The target was a DUF3077 domain-containing protein from Pseudomonas.

Target sequence: MDRYEPVNKSGITNAPTEELIKSMSQVAATLRSSFTLLLSAAVRLAEAGQDEEASGLVKLAKVIEDAEDTMRIHTKDASEGKIVKLNLH

Starting nanobody, numbered sequentially along the chain: QVQLVESGGGLVQAGGSLRLSCAASERIDDFWAMGWFRQAPGKEREFVAAIFGRRAFTDYADSVKGRFTISRDNNKNTISLQMNSLKPEDTAVYYCAADSAPRYSRREEYYDHWGQGTQVTVSS

Here is the predicted structure of the unmutated complex.
């Protein structure tokens, strides 16, 4: 049973949109964990004298940080009713 | 031109606490990394702590880990260094530094912008 009744875009959320919010939040959390892991690994590589490899991991971490920001923006928009997933059919 | 200005240095007894601040003339959101280095008399400048990226990944030198905390306040456009359990060997000039490029380093040559430094003296 859904916590919220289905709505036609006049409400804040509906069950399909709530499910989307949960999915996007999980992806954002995974990206956050990946960012931390990459920077931790870059520390170890730099301490081992592998500066070029450490720099490569930091560049990837920056890309992941940007991706998390994008995902959280969409998650916020859906939570505020600016993005709605419809159950068509 | 970016200007970094440190404040909060001074004389403190061993075991005491001190909080350093660094104000930036440009938005600190524009830097990939900001951090603190220090130089004791007759020694090379060494890494203390830094914050990397918008998610504020923090890194600390082993000698200060657990005693020092770096923080960032985007609203005040500052970074800070809370220094607890101070020891005489923490006596140094402390410098604020910033790097715009997305790279990791505890090496001072990667930081493009530097403050003038603030003296911290820890008496026994």
């Amino acid at each position: 049973m859904d916590r919220y009744e289905p709505v036609n875009k006049s409400g804040i959320t509906n069950a399909p949109t709530e499910e989307l919010i949960k999915s996007m939040s999980q992806v954002a959390a995974t990206l956050r964990s990946s960012f931390t892991l990459l920077l931790s690994a870059a520390v170890r590589l730099a301490e081992a004298g592998q500066d070029e490899e450490a720099s490569g991991l930091v560049k990837l971490a920056k890309v992941i940080e940007d991706a998390e920001d994008t995902m959280r923006i969409h998650t916020k928009d859906a939570s505020e009713g600016k993005i709605v997933k419809l159950n068509l059919h | 031109q970016v200007q970094l200005v440190e404040s909060g240095g001074g004389l403190v007894q061993a075991g005491g606490s001190l909080r350093l601040s660094c104000a930036a003339s440009e938005r600190i959101d524009d830097f990939w990394a900001m951090g603190w280095f220090r130089q004791a008399p007759g020694k090379e400048r060494e890494f203390v702590a830094a914050i990397f990226g918008r998610r504020a990944f923090t890194d600390y030198a082993d000698s200060v880990k657990g005693r020092f905390t770096i923080s960032r306040d985007n609203n005040k456009n500052t970074i800070s260094l809370q220094m607890n359990s101070l020891k005489p060997e923490d006596t140094a000039v402390y410098y604020c530094a910033a790097d715009s490029a997305p790279r990791y380093s505890r090496r001072e040559e990667y930081y493009d912008h530097w403050g003038q430094g603030t003296q911290v003296t820890v008496s026994s």

All structures and binding outcomes described here were computed rather than measured.

The first variant carried F52L in CDR2, where the phenylalanine only grazed target F35 and L39. The mutation was predicted to improve binding greatly, and the variant became the reference. Leucine made just a faint contact with target L39, but binder D59 now packed on target V43 and binder Y104 gained a backbone hydrogen bond to target S55. The smaller side chain may have let its neighbours settle differently.

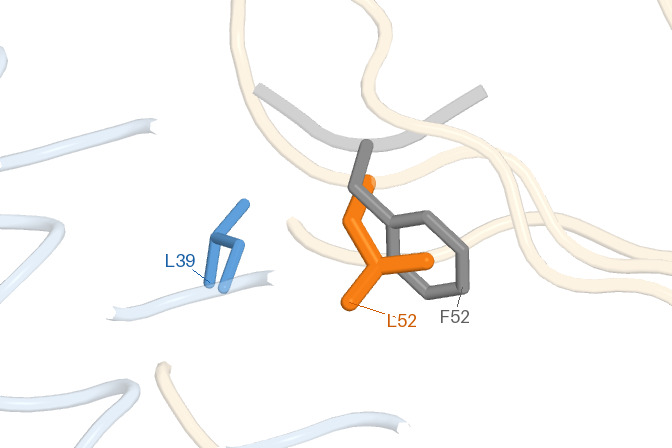
F52L beside target L39, with the old side chain in gray, the new one in orange and target residues in blue. Here and below, any dashes link polar atoms that lie close in one sampled model; a bond that most other predictions lack is treated as absent in the text.

L52F/R103G/E108D restored the phenylalanine and altered two CDR3 residues: R103, which brushed target S55 and V58, and E108, which had no lasting contact. Predicted affinity fell sharply. F52 packed on target L39, but binder F57 lost target V43 and binder S105 lost its packing on target D51. The ring may have displaced these neighbours, although the three mutations could not be separated.

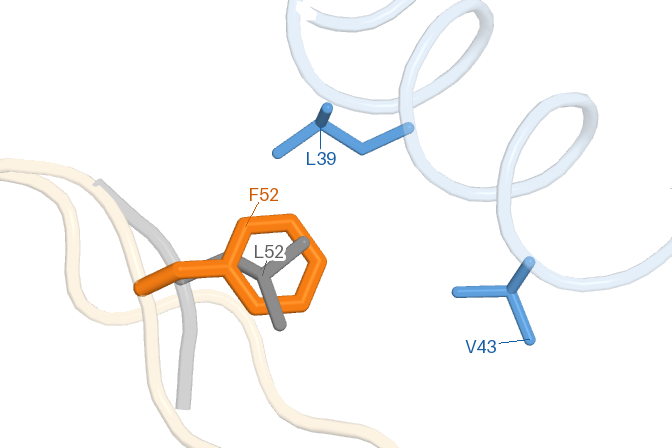
L52F with target L39 and V43.

D29S/A33V/R103G combined two CDR1 positions that made no steady contact with removal of the lightly touching R103. This set was predicted to be beneficial and was carried forward. S29 and V33 stayed off the target, and G103 merely skimmed target S55, V58 and K59. However, binder W32 gained packing and a hydrogen bond with target E65, and L52 now packed on target L39. The gain was plausibly indirect, through loop shape, and could not be assigned to one mutation.

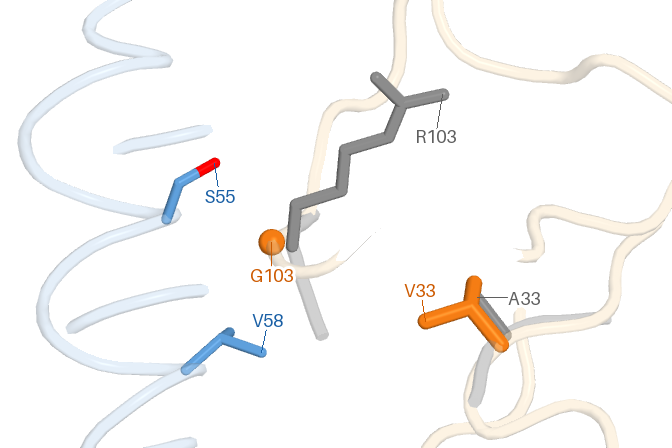
R103G and A33V with target S55 and V58.

L52F was then tested alone, replacing a leucine that rested on target L39. It was predicted to be severely damaging. Phenylalanine kept that contact, but binder W32 lost its packing on target F35 and L39 and its hydrogen bond to target E65. With the loops as they stood, the larger ring apparently kept the tryptophan from seating fully.

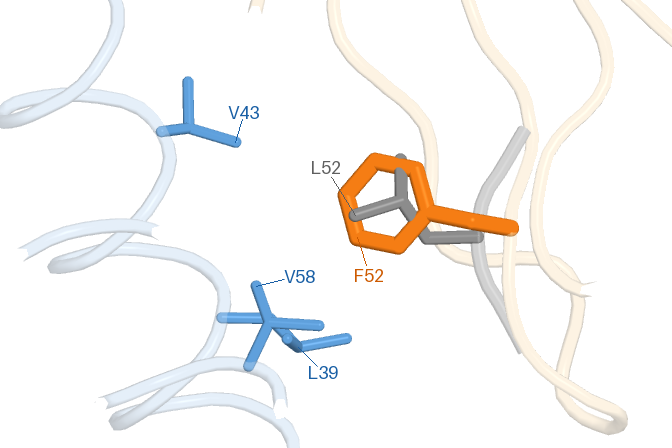
L52F with target L39, V43 and V58.

W32M/R54Y/R55H altered three well-connected residues. W32 lay against target F35, L39, V58, K62 and E65, while the two CDR2 arginines formed salt bridges, R54 with target E65, D66 and D69, and R55 with target E68 and D69. The variant was predicted to impair binding greatly. Methionine kept most of the packing but lost target E65. Y54 still contacted target E65 and H55 hydrogen-bonded to target E68, yet the salt bridges were gone. Neutral polar groups were probably a poor substitute for positive charge against this acidic cluster.

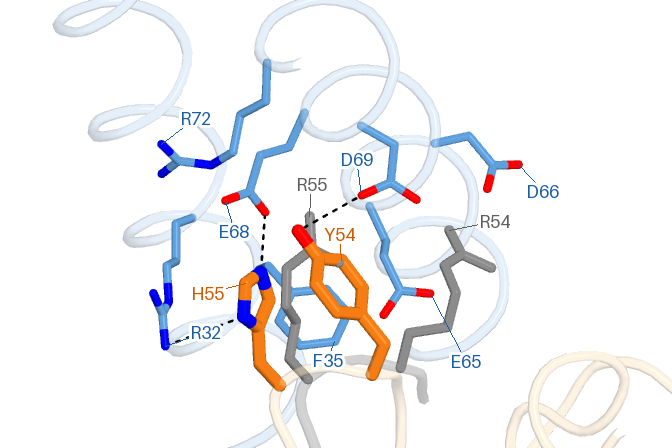
R55H and R54Y with target R32, F35, E65, D66, E68, D69 and R72.

In L52V/G103F/Y104R, the original leucine touched target L39, the glycine barely met the target, and the CDR3 tyrosine packed on target A46 and V58, with a backbone hydrogen bond to target S55. A large drop in predicted affinity followed. V52 retained its contact and F103 only grazed target V58. R104 formed a salt bridge with target D51 but lost target V58 and S55, and binder W32 and S105 each lost a hydrogen bond. The new charge pair seemingly could not offset these losses.

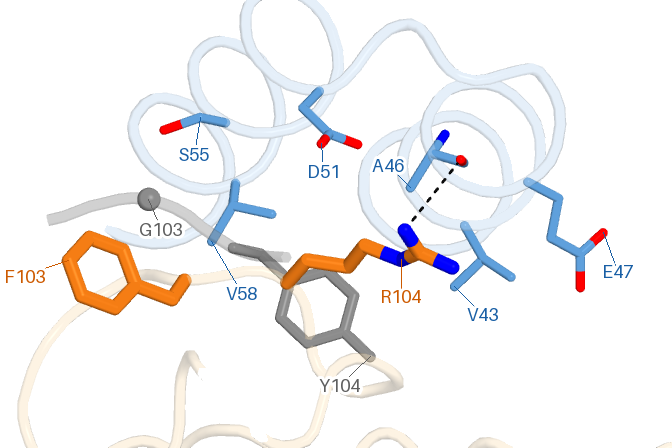
Y104R and G103F with target V43, A46, E47, D51, S55 and V58.

D59Y replaced a CDR2 aspartate that packed on target V43. The mutation was predicted to be strongly deleterious. Tyrosine kept that contact and added packing and a hydrogen bond with target E47, but binder W32 lost target E65 and L52 lost target L39. The bulkier residue may have shifted the binder, gaining contacts at the edge at the expense of the centre.

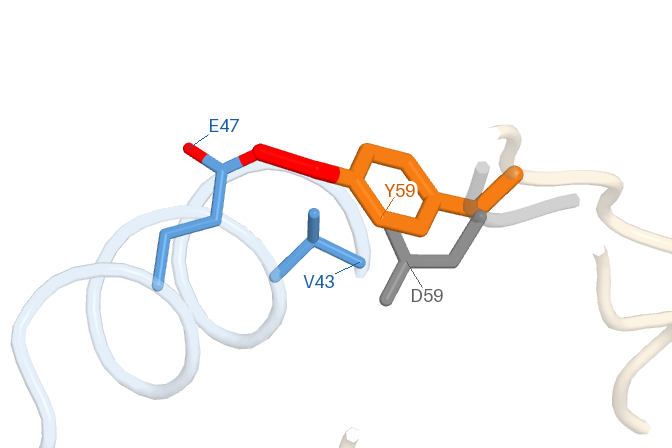
D59Y with target V43 and E47.

R55H/S105P/R107P removed the arginine that bridged target E68 and D69, together with two CDR3 partners of target D51: S105 through a hydrogen bond and R107 through a salt bridge. Predicted affinity fell steeply. The variant could not be placed reliably on the target, so its contacts were unknown. Proline can supply neither side-chain interaction, and two prolines may also have distorted the loop.

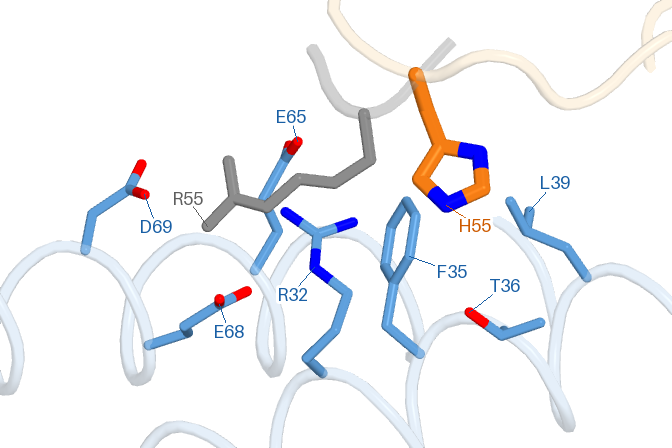
R55H with target R32, F35, T36, L39, E65, E68 and D69.

F57V shortened a CDR2 side chain that spanned target L39, S40 and V43. This single mutation was predicted to be highly damaging. Valine reached only target L39, and binder W32 lost its contacts with target L39 and E65. The broad ring probably both covered this largely nonpolar helical surface and helped position the rest of the binder.

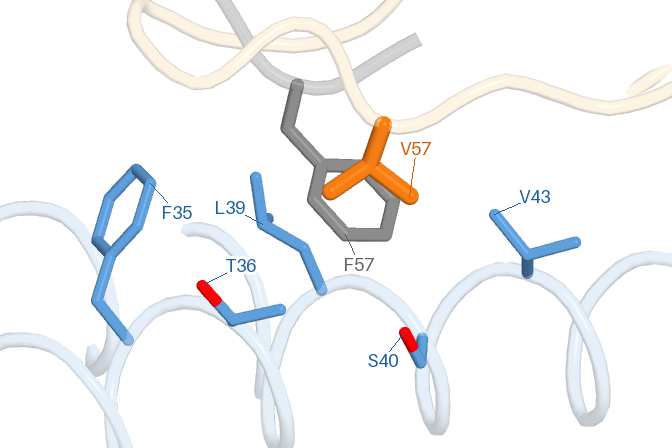
F57V with target F35, T36, L39, S40 and V43.

Y104H/S105R/Y110W was confined to CDR3, where Y104 packed on target A46 and V58, S105 hydrogen-bonded to target D51, and Y110 hydrogen-bonded to target S55. The combination was predicted to impair binding severely, and the modelled complex was too uncertain to interpret. A smaller, more polar ring at 104 and bulkier residues at the other two positions may have spoiled the fit of the loop.

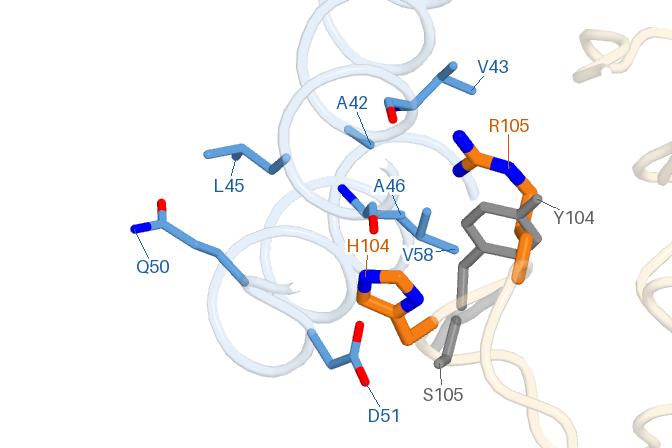
Y104H and S105R, laid onto the reference pose, with target A42, V43, L45, A46, Q50, D51 and V58.

R54Y/F57L/P102K changed the arginine facing target E65, D66 and D69, the ring over target L39, S40 and V43, and a CDR3 proline lying against target K59. It was predicted to be strongly deleterious. No dependable binding geometry emerged. Lost charge pairing, reduced nonpolar coverage and a new lysine near target K59 were all plausible causes.

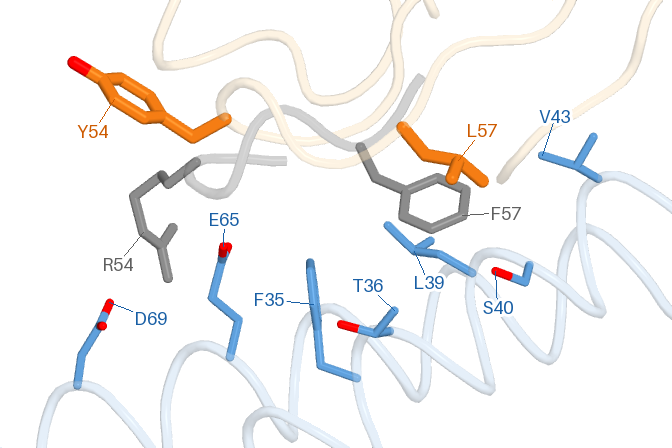
F57L and R54Y with target F35, T36, L39, S40, V43, E65 and D69.

G53P/F57L/R106S altered the same phenylalanine, along with a CDR2 glycine that grazed target E65 and a CDR3 arginine that packed on target A46 and E47. Predicted affinity dropped markedly, and the position of the binder was again uncertain. Proline may have strained the backbone just before R54, while leucine and serine offered less surface than the residues they replaced.

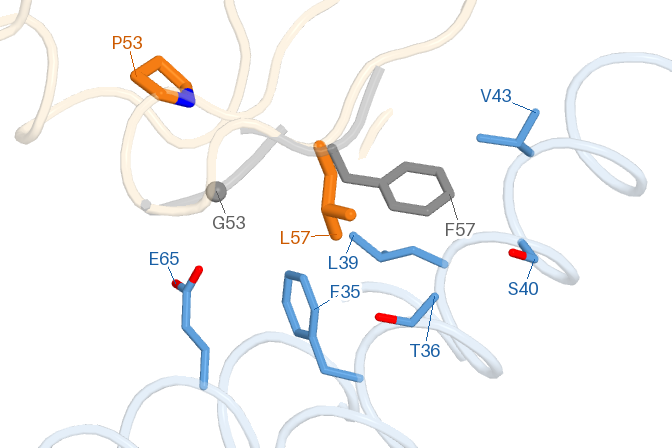
F57L and G53P, laid onto the reference pose, with target F35, T36, L39, S40, V43 and E65.

L52F/P102G/E108D replaced the leucine on target L39, the proline on target K59 and a glutamate without steady contacts. The combination was predicted to be advantageous and became the reference. F52 now packed on target L39, V43 and V58, while binder W32 stayed well seated. Binder F57 exchanged target V43 for F35, G102 barely met the target, and D108 remained away from it. Because L52F alone had been predicted to be damaging, its effect evidently depended on context. A more flexible CDR3 may have made room for the ring, although P102G was not tested alone.

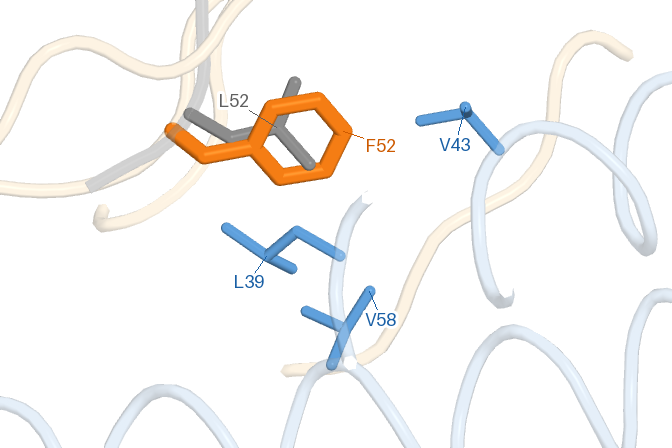
L52F with target L39, V43 and V58.

S100N changed a CDR3 serine with no persistent target contact. It was predicted to impair binding, and the serine was kept. Asparagine made no steady contact either, so the interface offered no explanation.

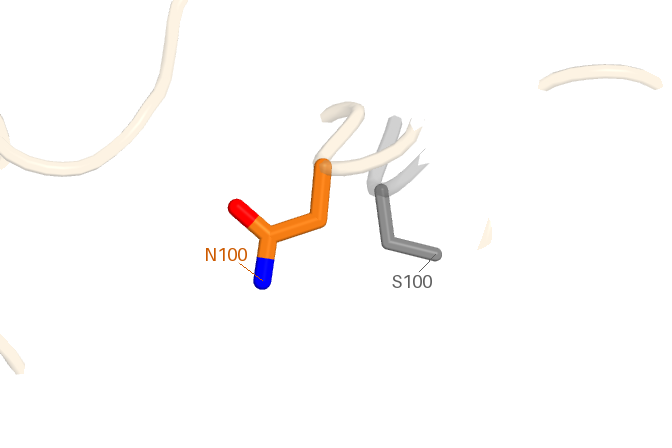
S100N, with no target residue close enough to be drawn.

R54N/R55K/G103L replaced both arginines at the target's acidic cluster and the glycine that skimmed target S55, V58 and K59. Predicted affinity fell heavily, and no trustworthy complex was obtained. Lysine preserved one charge but lacks the broad hydrogen-bonding group of arginine, asparagine removed the other charge, and leucine may have crowded CDR3.

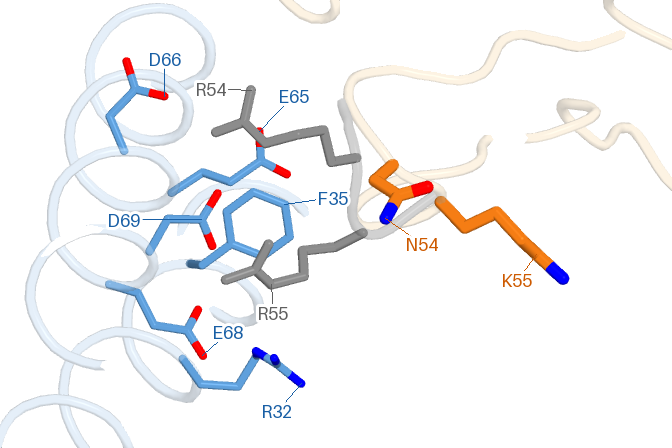
R55K and R54N, laid onto the reference pose, with target R32, F35, E65, D66, E68 and D69.

W32F/F57K/Y104H changed an aromatic residue in each CDR. W32 covered target F35, L39, V58, A61, K62 and E65, F57 lay on target F35, L39 and S40, and Y104 met target A46 and V58. The variant was predicted to be very damaging, and its binding mode was unresolved. Phenylalanine cannot donate the hydrogen bond that tryptophan made to target E65, and lysine and histidine were probably ill suited to the nonpolar surface.

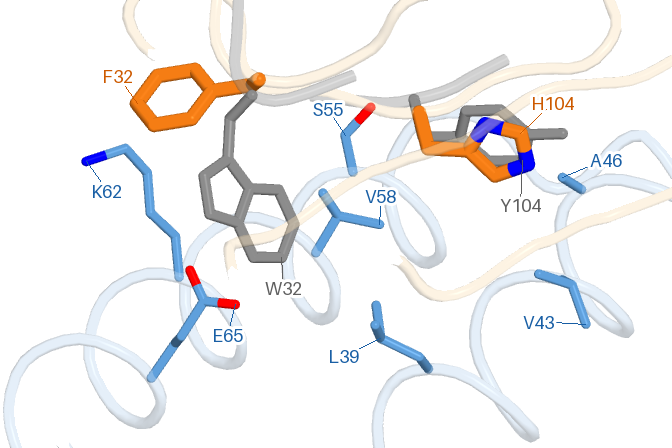
W32F and Y104H, laid onto the reference pose, with target L39, V43, A46, S55, V58, K62 and E65.

D30S removed a CDR1 charge that had no steady partner on the target. The mutation was predicted to be neutral and was not adopted. Serine likewise stayed clear of the target, consistent with a position outside the interface.

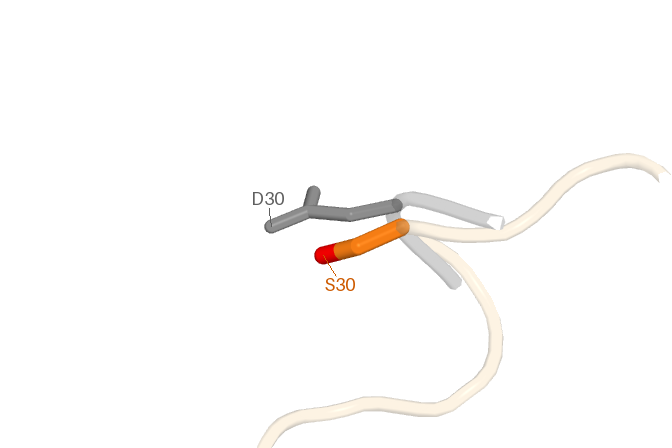
D30S, with no target residue close enough to be drawn.

F57I/G103V/R107G altered the ring on target F35, L39 and S40, the glycine near target V58, and the arginine paired with target D51. It was predicted to be strongly deleterious, with no reliable placement of the binder. Reduced coverage at 57, added bulk at 103 and loss of the salt bridge could each have contributed.

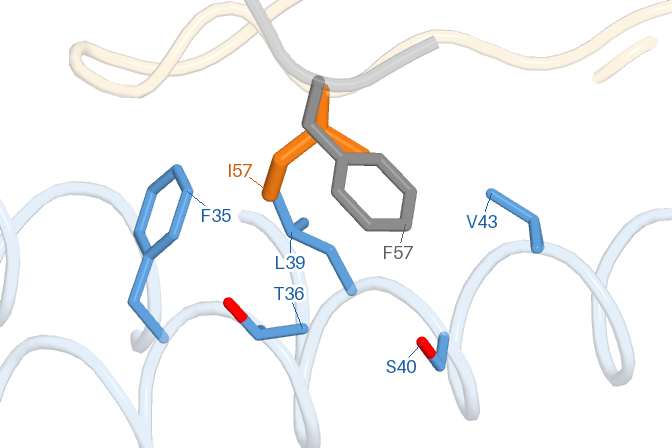
F57I, laid onto the reference pose, with target F35, T36, L39, S40 and V43.

The best design overall was therefore the reference established by L52F/P102G/E108D. It differed from the start by D29S/A33V/P102G/R103G/E108D, position 52 having returned to phenylalanine. Its predicted binding was far better than that of the start, and its interface was modelled with confidence.

Final sequence: QVQLVESGGGLVQAGGSLRLSCAASERISDFWVMGWFRQAPGKEREFVAAIFGRRAFTDYADSVKGRFTISRDNNKNTISLQMNSLKPEDTAVYYCAADSAGGYSRRDEYYDHWGQGTQVTVSS

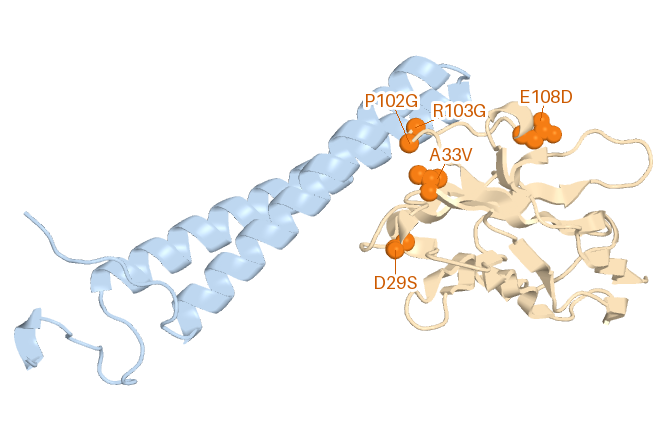
The final complex, with the target in pale blue, the binder in pale orange and side chains that differ from the start as orange spheres.

Taken together, the predictions favored aromatic coverage of the nonpolar helical surface formed by target F35, L39, V43, A46 and V58. Binder W32, F57 and Y104 supplied it, with W32 also hydrogen-bonding to target E65. At binder position 52, phenylalanine was favored only alongside P102G/E108D, and leucine was preferred in the earlier references. On either side of this surface, the predictions favored positive charge against the target's acids: binder R54 and R55 for target E65, D66, E68 and D69, and binder R107, assisted by the small polar S105, for target D51. Binder R106 added packing on target A46 and E47. Glycines at binder positions 102 and 103 accompanied gains, although neither was isolated.

The predictions argued against shrinking the aromatic residues, replacing the salt-bridging arginines, or introducing proline or bulk into the contacting loops without room for them. Much of this evidence came from combined mutations, with the clearest single-site cautions being valine at binder position 57, tyrosine at 59 and asparagine at 100. New peripheral contacts were not favored when they came at the cost of the central packing around binder W32.